# Design review: a nanobody against the Chlamydiota UPF0235 protein K1000chlam4_01067

Target, K1000chlam4_01067: MLRQTDQGIILSIKVIPKASQNKIVGWEEEFLKIRVAAPPDKGAANRELIRFLARELEIPQREVIILKGETSRKKEILLPTYIAQKIP

Starting nanobody: QVQLQESGGGLVQAGGSLTLSCAVSGLSFNNSTMGWFRQAPGKEREFVAAIIVFLGLTYYTDSVKGRFTISRDNAKNTVFLQMNSLKPEDTAVYYCAASDKARVRLGGKLSGYKYWGQGTQVTVSS

Backbone model:
Amino acid sequence: MLRQTDQGIILSIKVIPKASQNKIVGWEEEFLKIRVAAPPDKGAANRELIRFLARELEIPQREVIILKGETSRKKEILLPTYIAQKIP
Amino acid sequence: QVQLQESGGGLVQAGGSLTLSCAVSGLSFNNSTMGWFRQAPGKEREFVAAIIVFLGLTYYTDSVKGRFTISRDNAKNTVFLQMNSLKPEDTAVYYCAASDKARVRLGGKLSGYKYWGQGTQVTVSS
Repeated sequence: MLRQTDQGIILSIKVIPKASQNKIVGWEEEFLKIRVAAPPDKGAANRELIRFLARELEIPQREVIILKGETSRKKEILLPTYIAQKIP
Repeated sequence: QVQLQESGGGLVQAGGSLTLSCAVSGLSFNNSTMGWFRQAPGKEREFVAAIIVFLGLTYYTDSVKGRFTISRDNAKNTVFLQMNSLKPEDTAVYYCAASDKARVRLGGKLSGYKYWGQGTQVTVSS
């Protein structure tokens, strides 16, 4: 689920670790499924997830924040409000 | 080899509706931003709408808000532009455009879109 708030955009994701490559798989119900090319170690998977999303969105890694589910496959990610920005 | 193929253009009376389609091949659709632009005779190509595909996050130029809706079908690698309440000033060639990355700053910038379709004519008569 993607939800806009005053603090930013909250994205609900489901992480699939131990993939051969990073890939946005698609939406399954309220979750965006993302394959992450990292070992099962949760710290490594989280770092790779942040790196991947930041690169795809061309935003700094520090602006991709795990709000909930740091140790869970189901996470809430905070993204900056400016990605919902209308025409510059 | 990225290919964008627009369809659905035509002649319609003012107040009418059309749905444009853009079939996409040769790029990772989920990791793309798709846009619609239009160019009226004697005018520069202007931004109409965009979607960051995997987020489903949409942007619109002010003159089409509330009348046009951009959407996508990930299974068919297709983006749509539903155009309602059409006006004669909406008459233009409509172009589908794509970036090979989901970029948050691509809203209205032509330079951010690497791939372009050939366009489809929309004509709105009074």

The site centres on a hydrophobic patch formed by target Ile24, Leu32 and Leu57, where binder Phe54 sits. Other CDR2 residues cover target Leu2, Leu11, Ile83 and Ala84, while CDR1 hydrogen-bonds to the backbone of target Ile24 and CDR3 to that of target Glu56.

All structures and binding outcomes here are computational estimates, and none has been measured. Numbering is sequential along each chain, not by an antibody scheme, and residues belong to the binder unless marked as the target's. Each variant is compared with the template, the best design up to that point.

## 1. F54M

Phe54 rests against target Ile24, Leu32 and Leu57, with a backbone hydrogen bond to target Trp27. With methionine, predicted affinity is lower. The hydrogen bond survives but the contact with target Leu32 goes, suggesting that a flexible chain fills the patch less well than a ring.

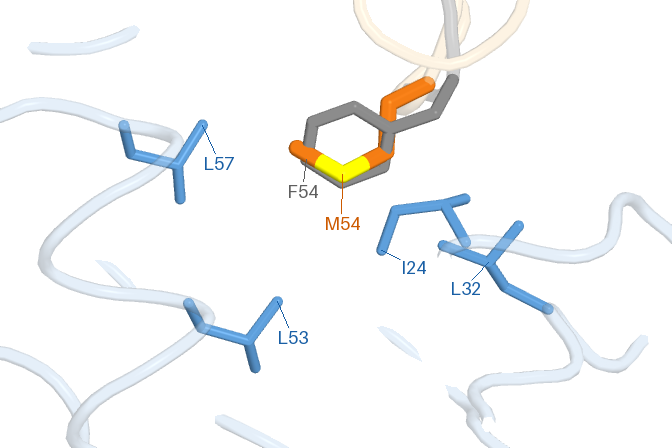
F54M beside target Ile24, Leu32, Leu53 and Leu57, with the old side chain gray, the new one orange and target residues blue. Here and below, any dashes link polar atoms that lie close in one sampled model; the text goes by what most predictions agree on, which may be fewer bonds.

## 2. F54W

The same phenylalanine on the hydrophobic patch becomes tryptophan. The substitution is predicted to be neutral, and the template keeps Phe54. Trp54 preserves the contacts and also reaches target Leu53, so a larger ring appears to fit without adding any benefit.

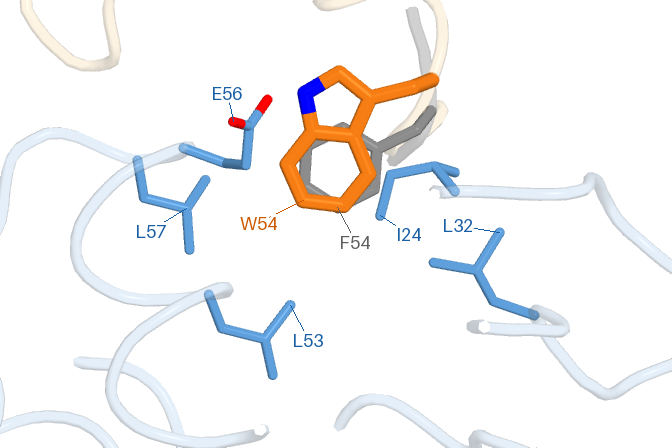
F54W among target Ile24, Leu32, Leu53 and Leu57.

## 3. N31R+K101Y+R103M

Asn31 in CDR1 grazes target Ile24 and Glu56. In CDR3, Lys101 lies near the like-charged target Arg55, and Arg103 skims target Glu56 to Glu58. The variant comes out far behind in the prediction. The model cannot place it reliably, so contacts cannot show which substitution is responsible.

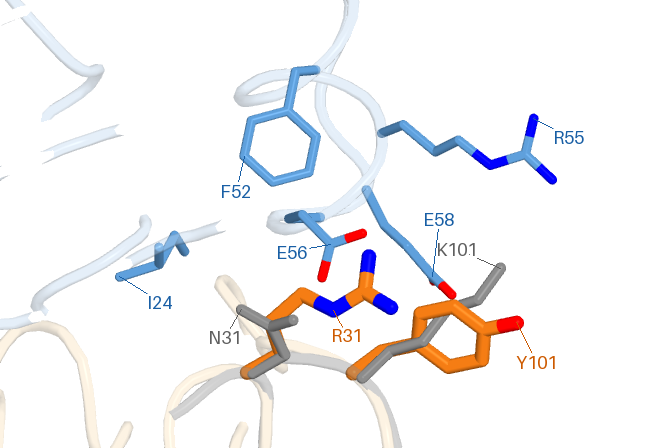
K101Y and N31R laid onto the template's pose, near target Ile24, Arg55, Glu56 and Glu58.

## 4. N31Q

Asn31, only just in reach of target Ile24 and Glu56, grows by one methylene. Predicted affinity is higher, and this variant becomes the template. Gln31 lies against both residues and hydrogen-bonds to the backbone of target Ile24. The extra length probably brings the amide within bonding distance.

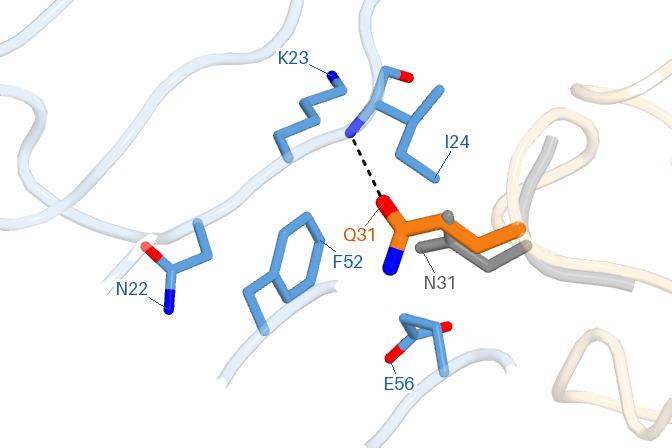
N31Q with target Lys23, Ile24, Phe52 and Glu56.

## 5. N30D

Asn30 in CDR1 now contacts target Ile24 and hydrogen-bonds to the backbone of target Val25. Aspartate is predicted to be deleterious. Asp30 only brushes those residues, perhaps because a carboxylate cannot donate a hydrogen bond as the amide can.

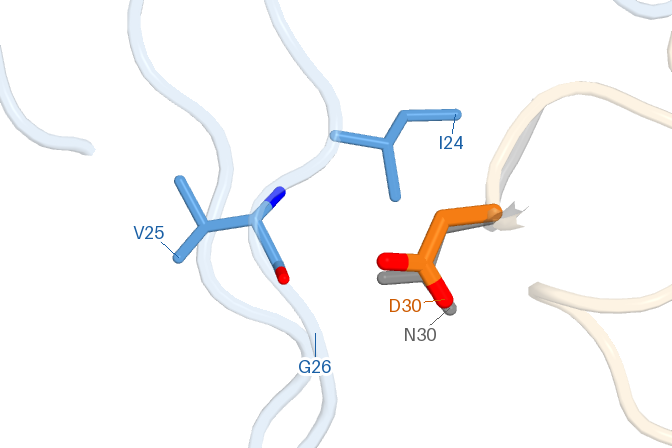
N30D next to target Ile24, Val25 and Gly26.

## 6. A102F+G108W

Two small CDR3 residues become aromatic: Ala102, lightly touching target Glu56 and Leu57, and Gly108, at the edge of target Ile87. By the model, the variant is much less likely to bind. Phe102 meets target Glu56 and Trp108 meets target Ile87, but Gln31 loses its hydrogen bond and Asn30 and Arg103 lose packing. The added bulk may unseat the loops.

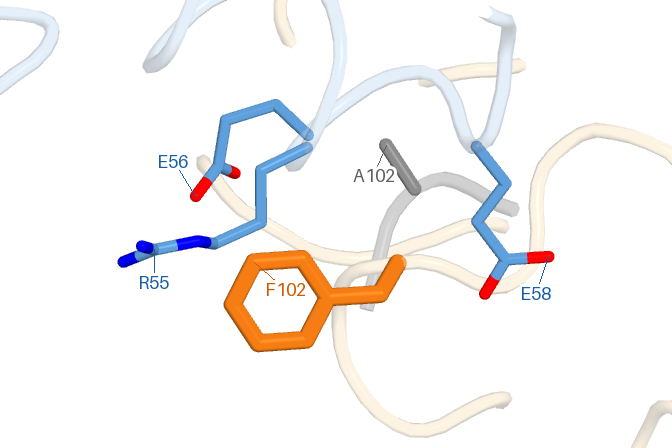
A102F near target Arg55, Glu56 and Glu58, with the old binder laid onto the new pose.

## 7. N30L+F54L+L55W

Asn30 bonds to the backbone of target Val25, Phe54 fills the hydrophobic patch, and Leu55 covers target Leu2 and Leu11. Predicted affinity is far lower. The pose shifts: Trp55 takes over the patch, Leu54 packs only against target Ile24, and Leu30 makes no hydrogen bond. A ring supplied from the neighbouring position does not seem to compensate.

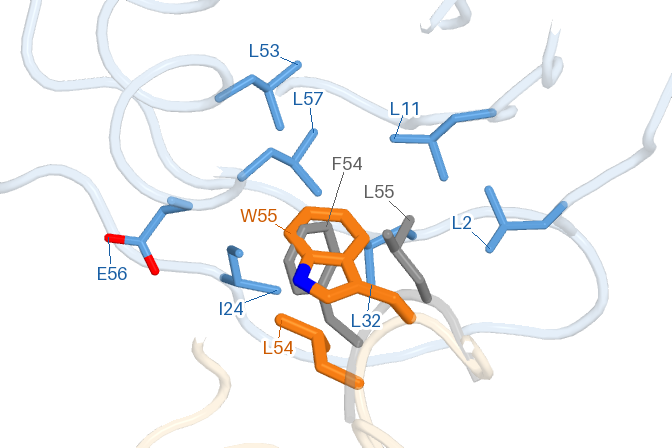
L55W and F54L among target Leu11, Ile24, Leu32, Leu53 and Leu57.

## 8. F54L

Phe54, in contact with target Ile24, Leu32, Leu53 and Leu57, is the only residue changed. The variant falls far behind in the prediction and has no dependable pose. Since leucine is also hydrophobic, the patch probably needs the size and flat shape of a ring.

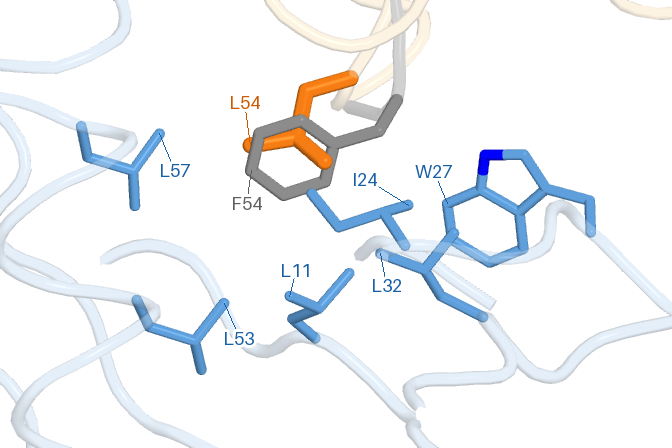
F54L with target Ile24, Trp27, Leu32, Leu53 and Leu57.

## 9. K101R+S111D+K114D

In CDR3, Lys101 makes glancing contact with target Arg55 and Glu56, while Ser111 and Lys114 have no consistent partner. The variant comes out ahead in the prediction, and all three substitutions enter the template. Arg101 forms a salt bridge with target Glu58, despite the nearby positive charge of target Arg55. Elsewhere, Thr33 and Ala50 gain target Pro88 and framework Phe47 gains target Ile87, while Asp62 loses a salt bridge with target Lys86. Arginine's longer reach is a plausible cause, but the aspartates, though not in steady contact, may contribute.

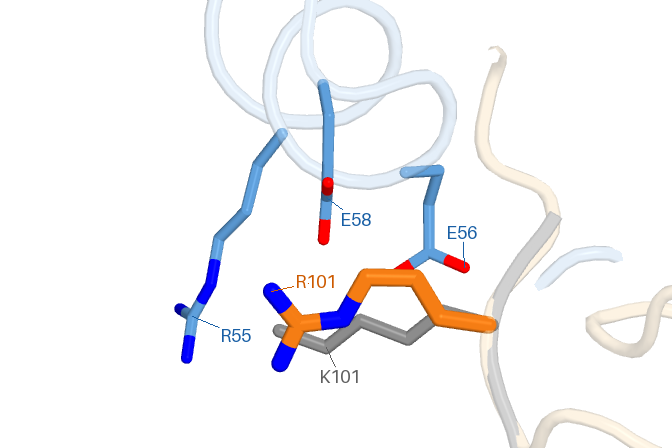
K101R beside target Arg55, Glu56 and Glu58.

## 10. G107A

Gly107 in CDR3 lightly touches target Ile87. Adding a methyl group is predicted to be strongly deleterious. Ala107 touches it just as lightly, but Thr33, Phe47 and Ala50 lose their hold on target Ile87 and Pro88. The loop may need a backbone shape or close approach that glycine allows.

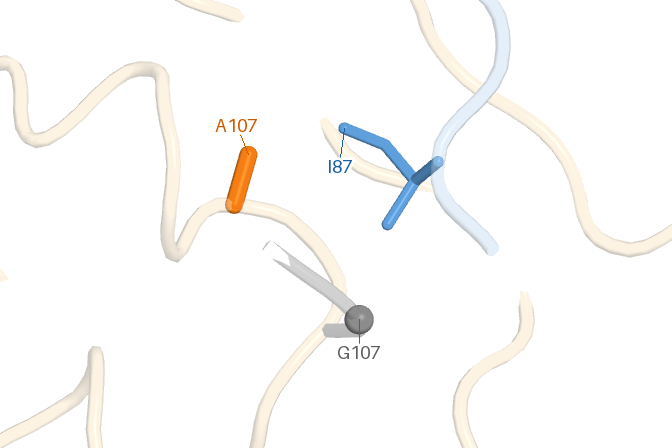
G107A near target Ile87, with the old binder laid onto the new pose.

## 11. G107A+K109R

Gly107, beside target Ile87, changes together with Lys109, which has no stable target contact. Predicted affinity is much lower. Neither new residue engages the target, Thr33 leaves target Pro88, and Gln31 loses its bond to target Ile24. Given variant 10, the alanine could account for the loss.

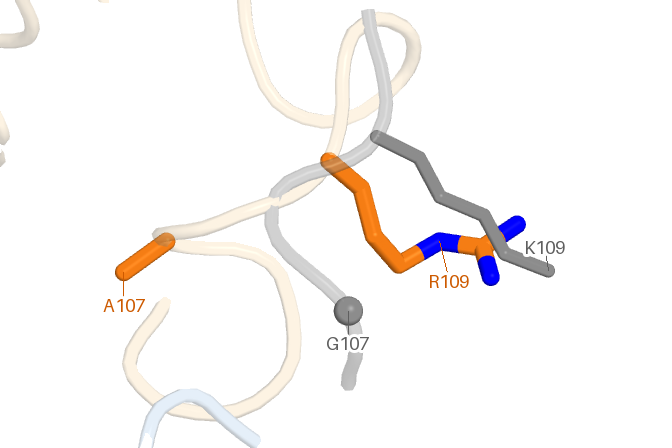
G107A and K109R, with the old binder laid onto the new pose and no target residue close enough to draw.

## 12. L106R

Leu106 in CDR3 has marginal contact with target Ile87. With arginine, the nanobody is less likely to bind, by the model. Arg106 finds no steady partner, and Thr33, Ala50 and Ile52 come away from target Pro88. A charged side chain may be ill suited beside this nonpolar end of the target.

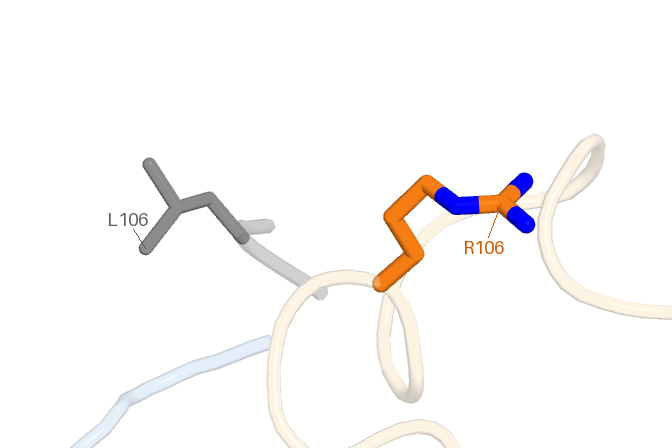
L106R, with the old binder laid onto the new pose and no target residue within drawing range.

## 13. I52L+G108D+Y113H

Ile52 in CDR2 and Tyr113 in CDR3 lie against target Pro88, the tyrosine also bonding to its backbone. Gly108 grazes target Ile87 and Pro88. The prediction puts the variant far behind. Leu52 only skims target Leu57 and Ile83, while Asp108 and His113 make no lasting contact. Losing the enclosure around target Pro88 is the likely reason, though no single substitution can be blamed.

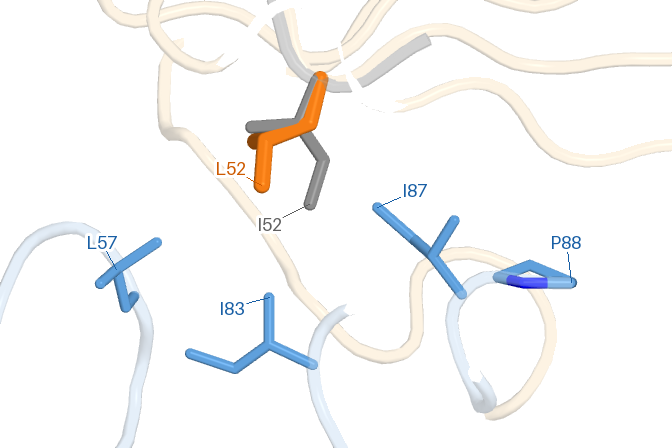
I52L with target Leu57, Ile83, Ile87 and Pro88.

## 14. R105G+K109R

Neither Arg105 nor Lys109 in CDR3 contacts the target consistently. The pair is predicted to be beneficial and is carried into the template. Gly105 makes a backbone-to-backbone hydrogen bond with target Ile87, while Arg109 stays unengaged. Glycine's flexibility may let the loop lie along the target's main chain, although R105G is not tested alone.

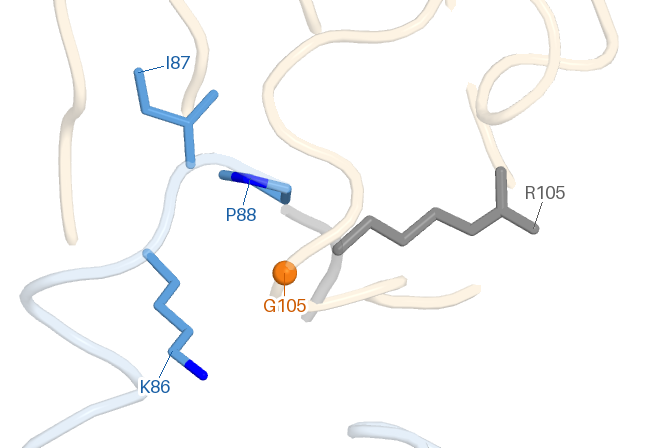
R105G alongside target Lys86, Ile87 and Pro88.

## 15. Y59L+R103K

Tyr59 in CDR2 bonds to the backbone of target Ile83 and spans target Ile83, Ala84 and Lys86 to Pro88. Arg103 forms a salt bridge with target Glu58. Predicted affinity is far lower. Leu59 keeps only target Ile87 and Pro88, and Lys103 touches target Glu58 without the bridge. Either loss could matter, and both may reflect shorter reach.

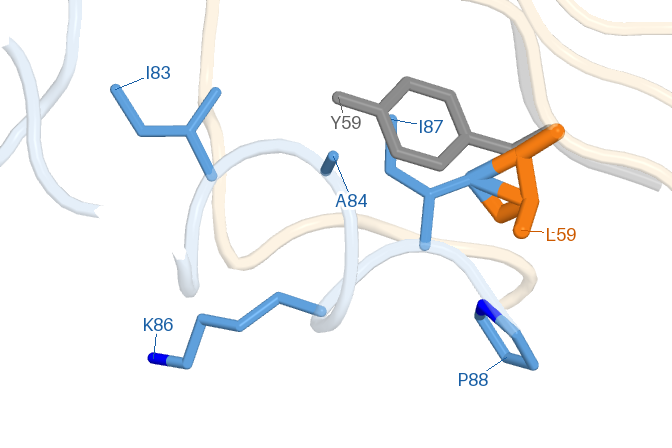
Y59L against target Ile83, Ala84, Lys86, Ile87 and Pro88.

## 16. F54L+L57R

Phe54 occupies the hydrophobic patch, and binder Leu57 in CDR2 lies against target Leu2 and Ala84. The model finds this variant much less likely to bind and gives it no reliable placement. F54L alone already has that effect, so the arginine's contribution is unknown.

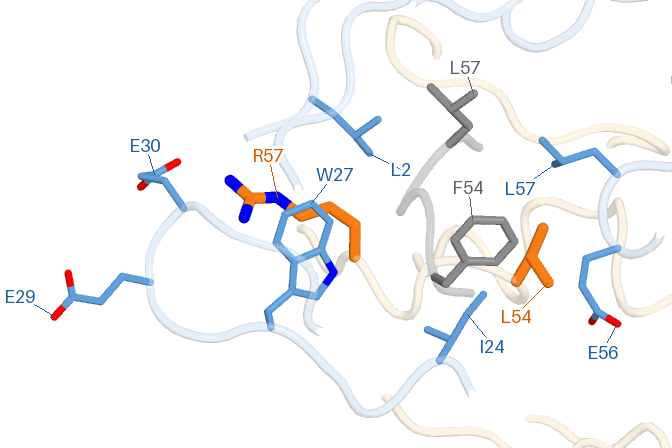
F54L and L57R with target Leu2, Ile24, Trp27, Glu29, Glu30 and Leu57.

## 17. R101Y+G108S

Arg101 pairs with target Glu58, and Gly108 shares a main-chain hydrogen bond with target Pro88. The combination is predicted to be strongly deleterious. Tyr101 merely brushes target Glu56, and Ser108 contacts target Ile87 but lacks the hydrogen bond. Removing the charge, restricting the backbone, or both may explain the result.

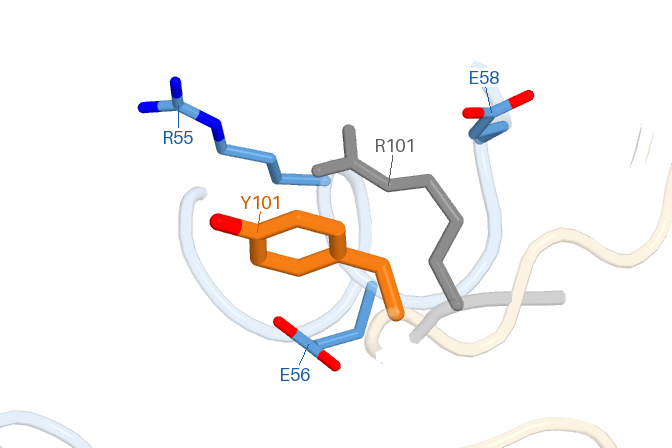
R101Y near target Arg55, Glu56 and Glu58.

## 18. Y59H

Tyr59, stretching from target Ile83 to Pro88, now changes alone. The variant comes out far behind in the prediction. His59 retains only target Lys86 and loses the hydrogen bond to target Ile83. The smaller, more polar ring probably cannot match tyrosine's packing surface or the reach of its hydroxyl.

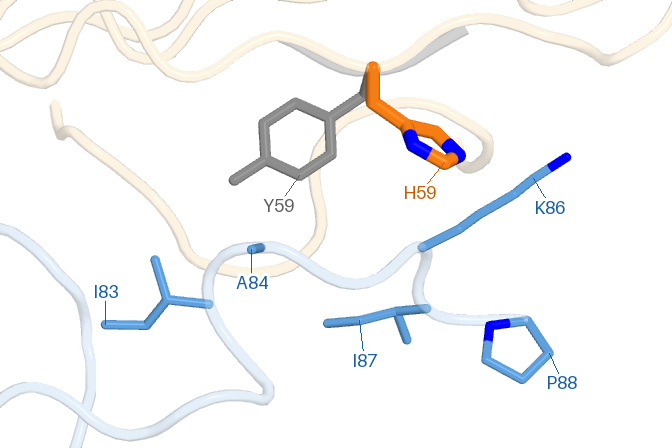
Y59H with target Ile83, Ala84, Lys86, Ile87 and Pro88.

## 19. T33V+I52E+F54N

Thr33 in CDR1 rests on target Pro88, Ile52 borders target Ile83 and Pro88, and Phe54 fills the patch. Predicted affinity is much lower, and no trustworthy pose emerges. Losing the ring at position 54 is a likely cause, and a glutamate in nonpolar surroundings may add to the cost.

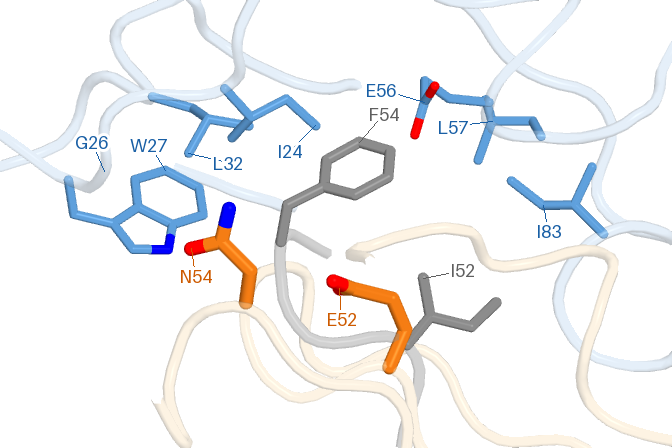
F54N and I52E among target Ile24, Trp27, Leu32, Leu57 and Ile83.

## The final design

The best design is variant 14, carrying N31Q+K101R+R105G+K109R+S111D+K114D. Its predicted affinity is far higher than that of the starting nanobody, and its interface is modelled with confidence.

Final sequence: QVQLQESGGGLVQAGGSLTLSCAVSGLSFNQSTMGWFRQAPGKEREFVAAIIVFLGLTYYTDSVKGRFTISRDNAKNTVFLQMNSLKPEDTAVYYCAASDRARVGLGGRLDGYDYWGQGTQVTVSS

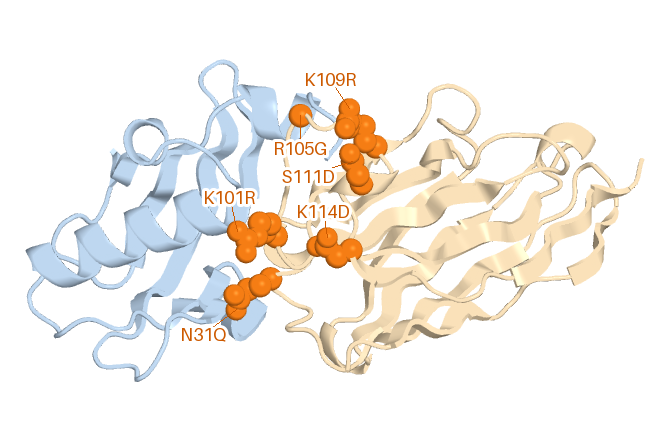
The final complex, with the target pale blue, the binder pale orange and side chains that differ from the start as orange spheres.

## What this target wants from a binder

The predictions favor an aromatic ring at binder position 54, set against target Ile24, Leu32, Leu53 and Leu57. Phenylalanine and tryptophan do about equally well. Binder Leu55 and Leu57 extend the nonpolar contact, and Tyr59 supplies both broad packing and a hydrogen bond to the backbone of target Ile83.

Around this core, the model prefers neutral amides at positions 30 and 31, bonding to the backbone of target Val25 and Ile24, and arginines at 101 and 103, paired with target Glu58. It also favors a glycine-rich stretch from 105 to 108, whose main chain bonds to target Ile87 and Pro88 while Thr33, Phe47, Ala50 and Tyr113 pack around them. Support for the arginines and for Gly105 and Gly108 comes only from combined substitutions.

The predictions argue against non-aromatic residues at 54, histidine at 59, aspartate at 30, arginine at 106 and even a methyl group at 107. Side chains at 108 also warrant caution, since every variant that includes one comes out far behind in the prediction.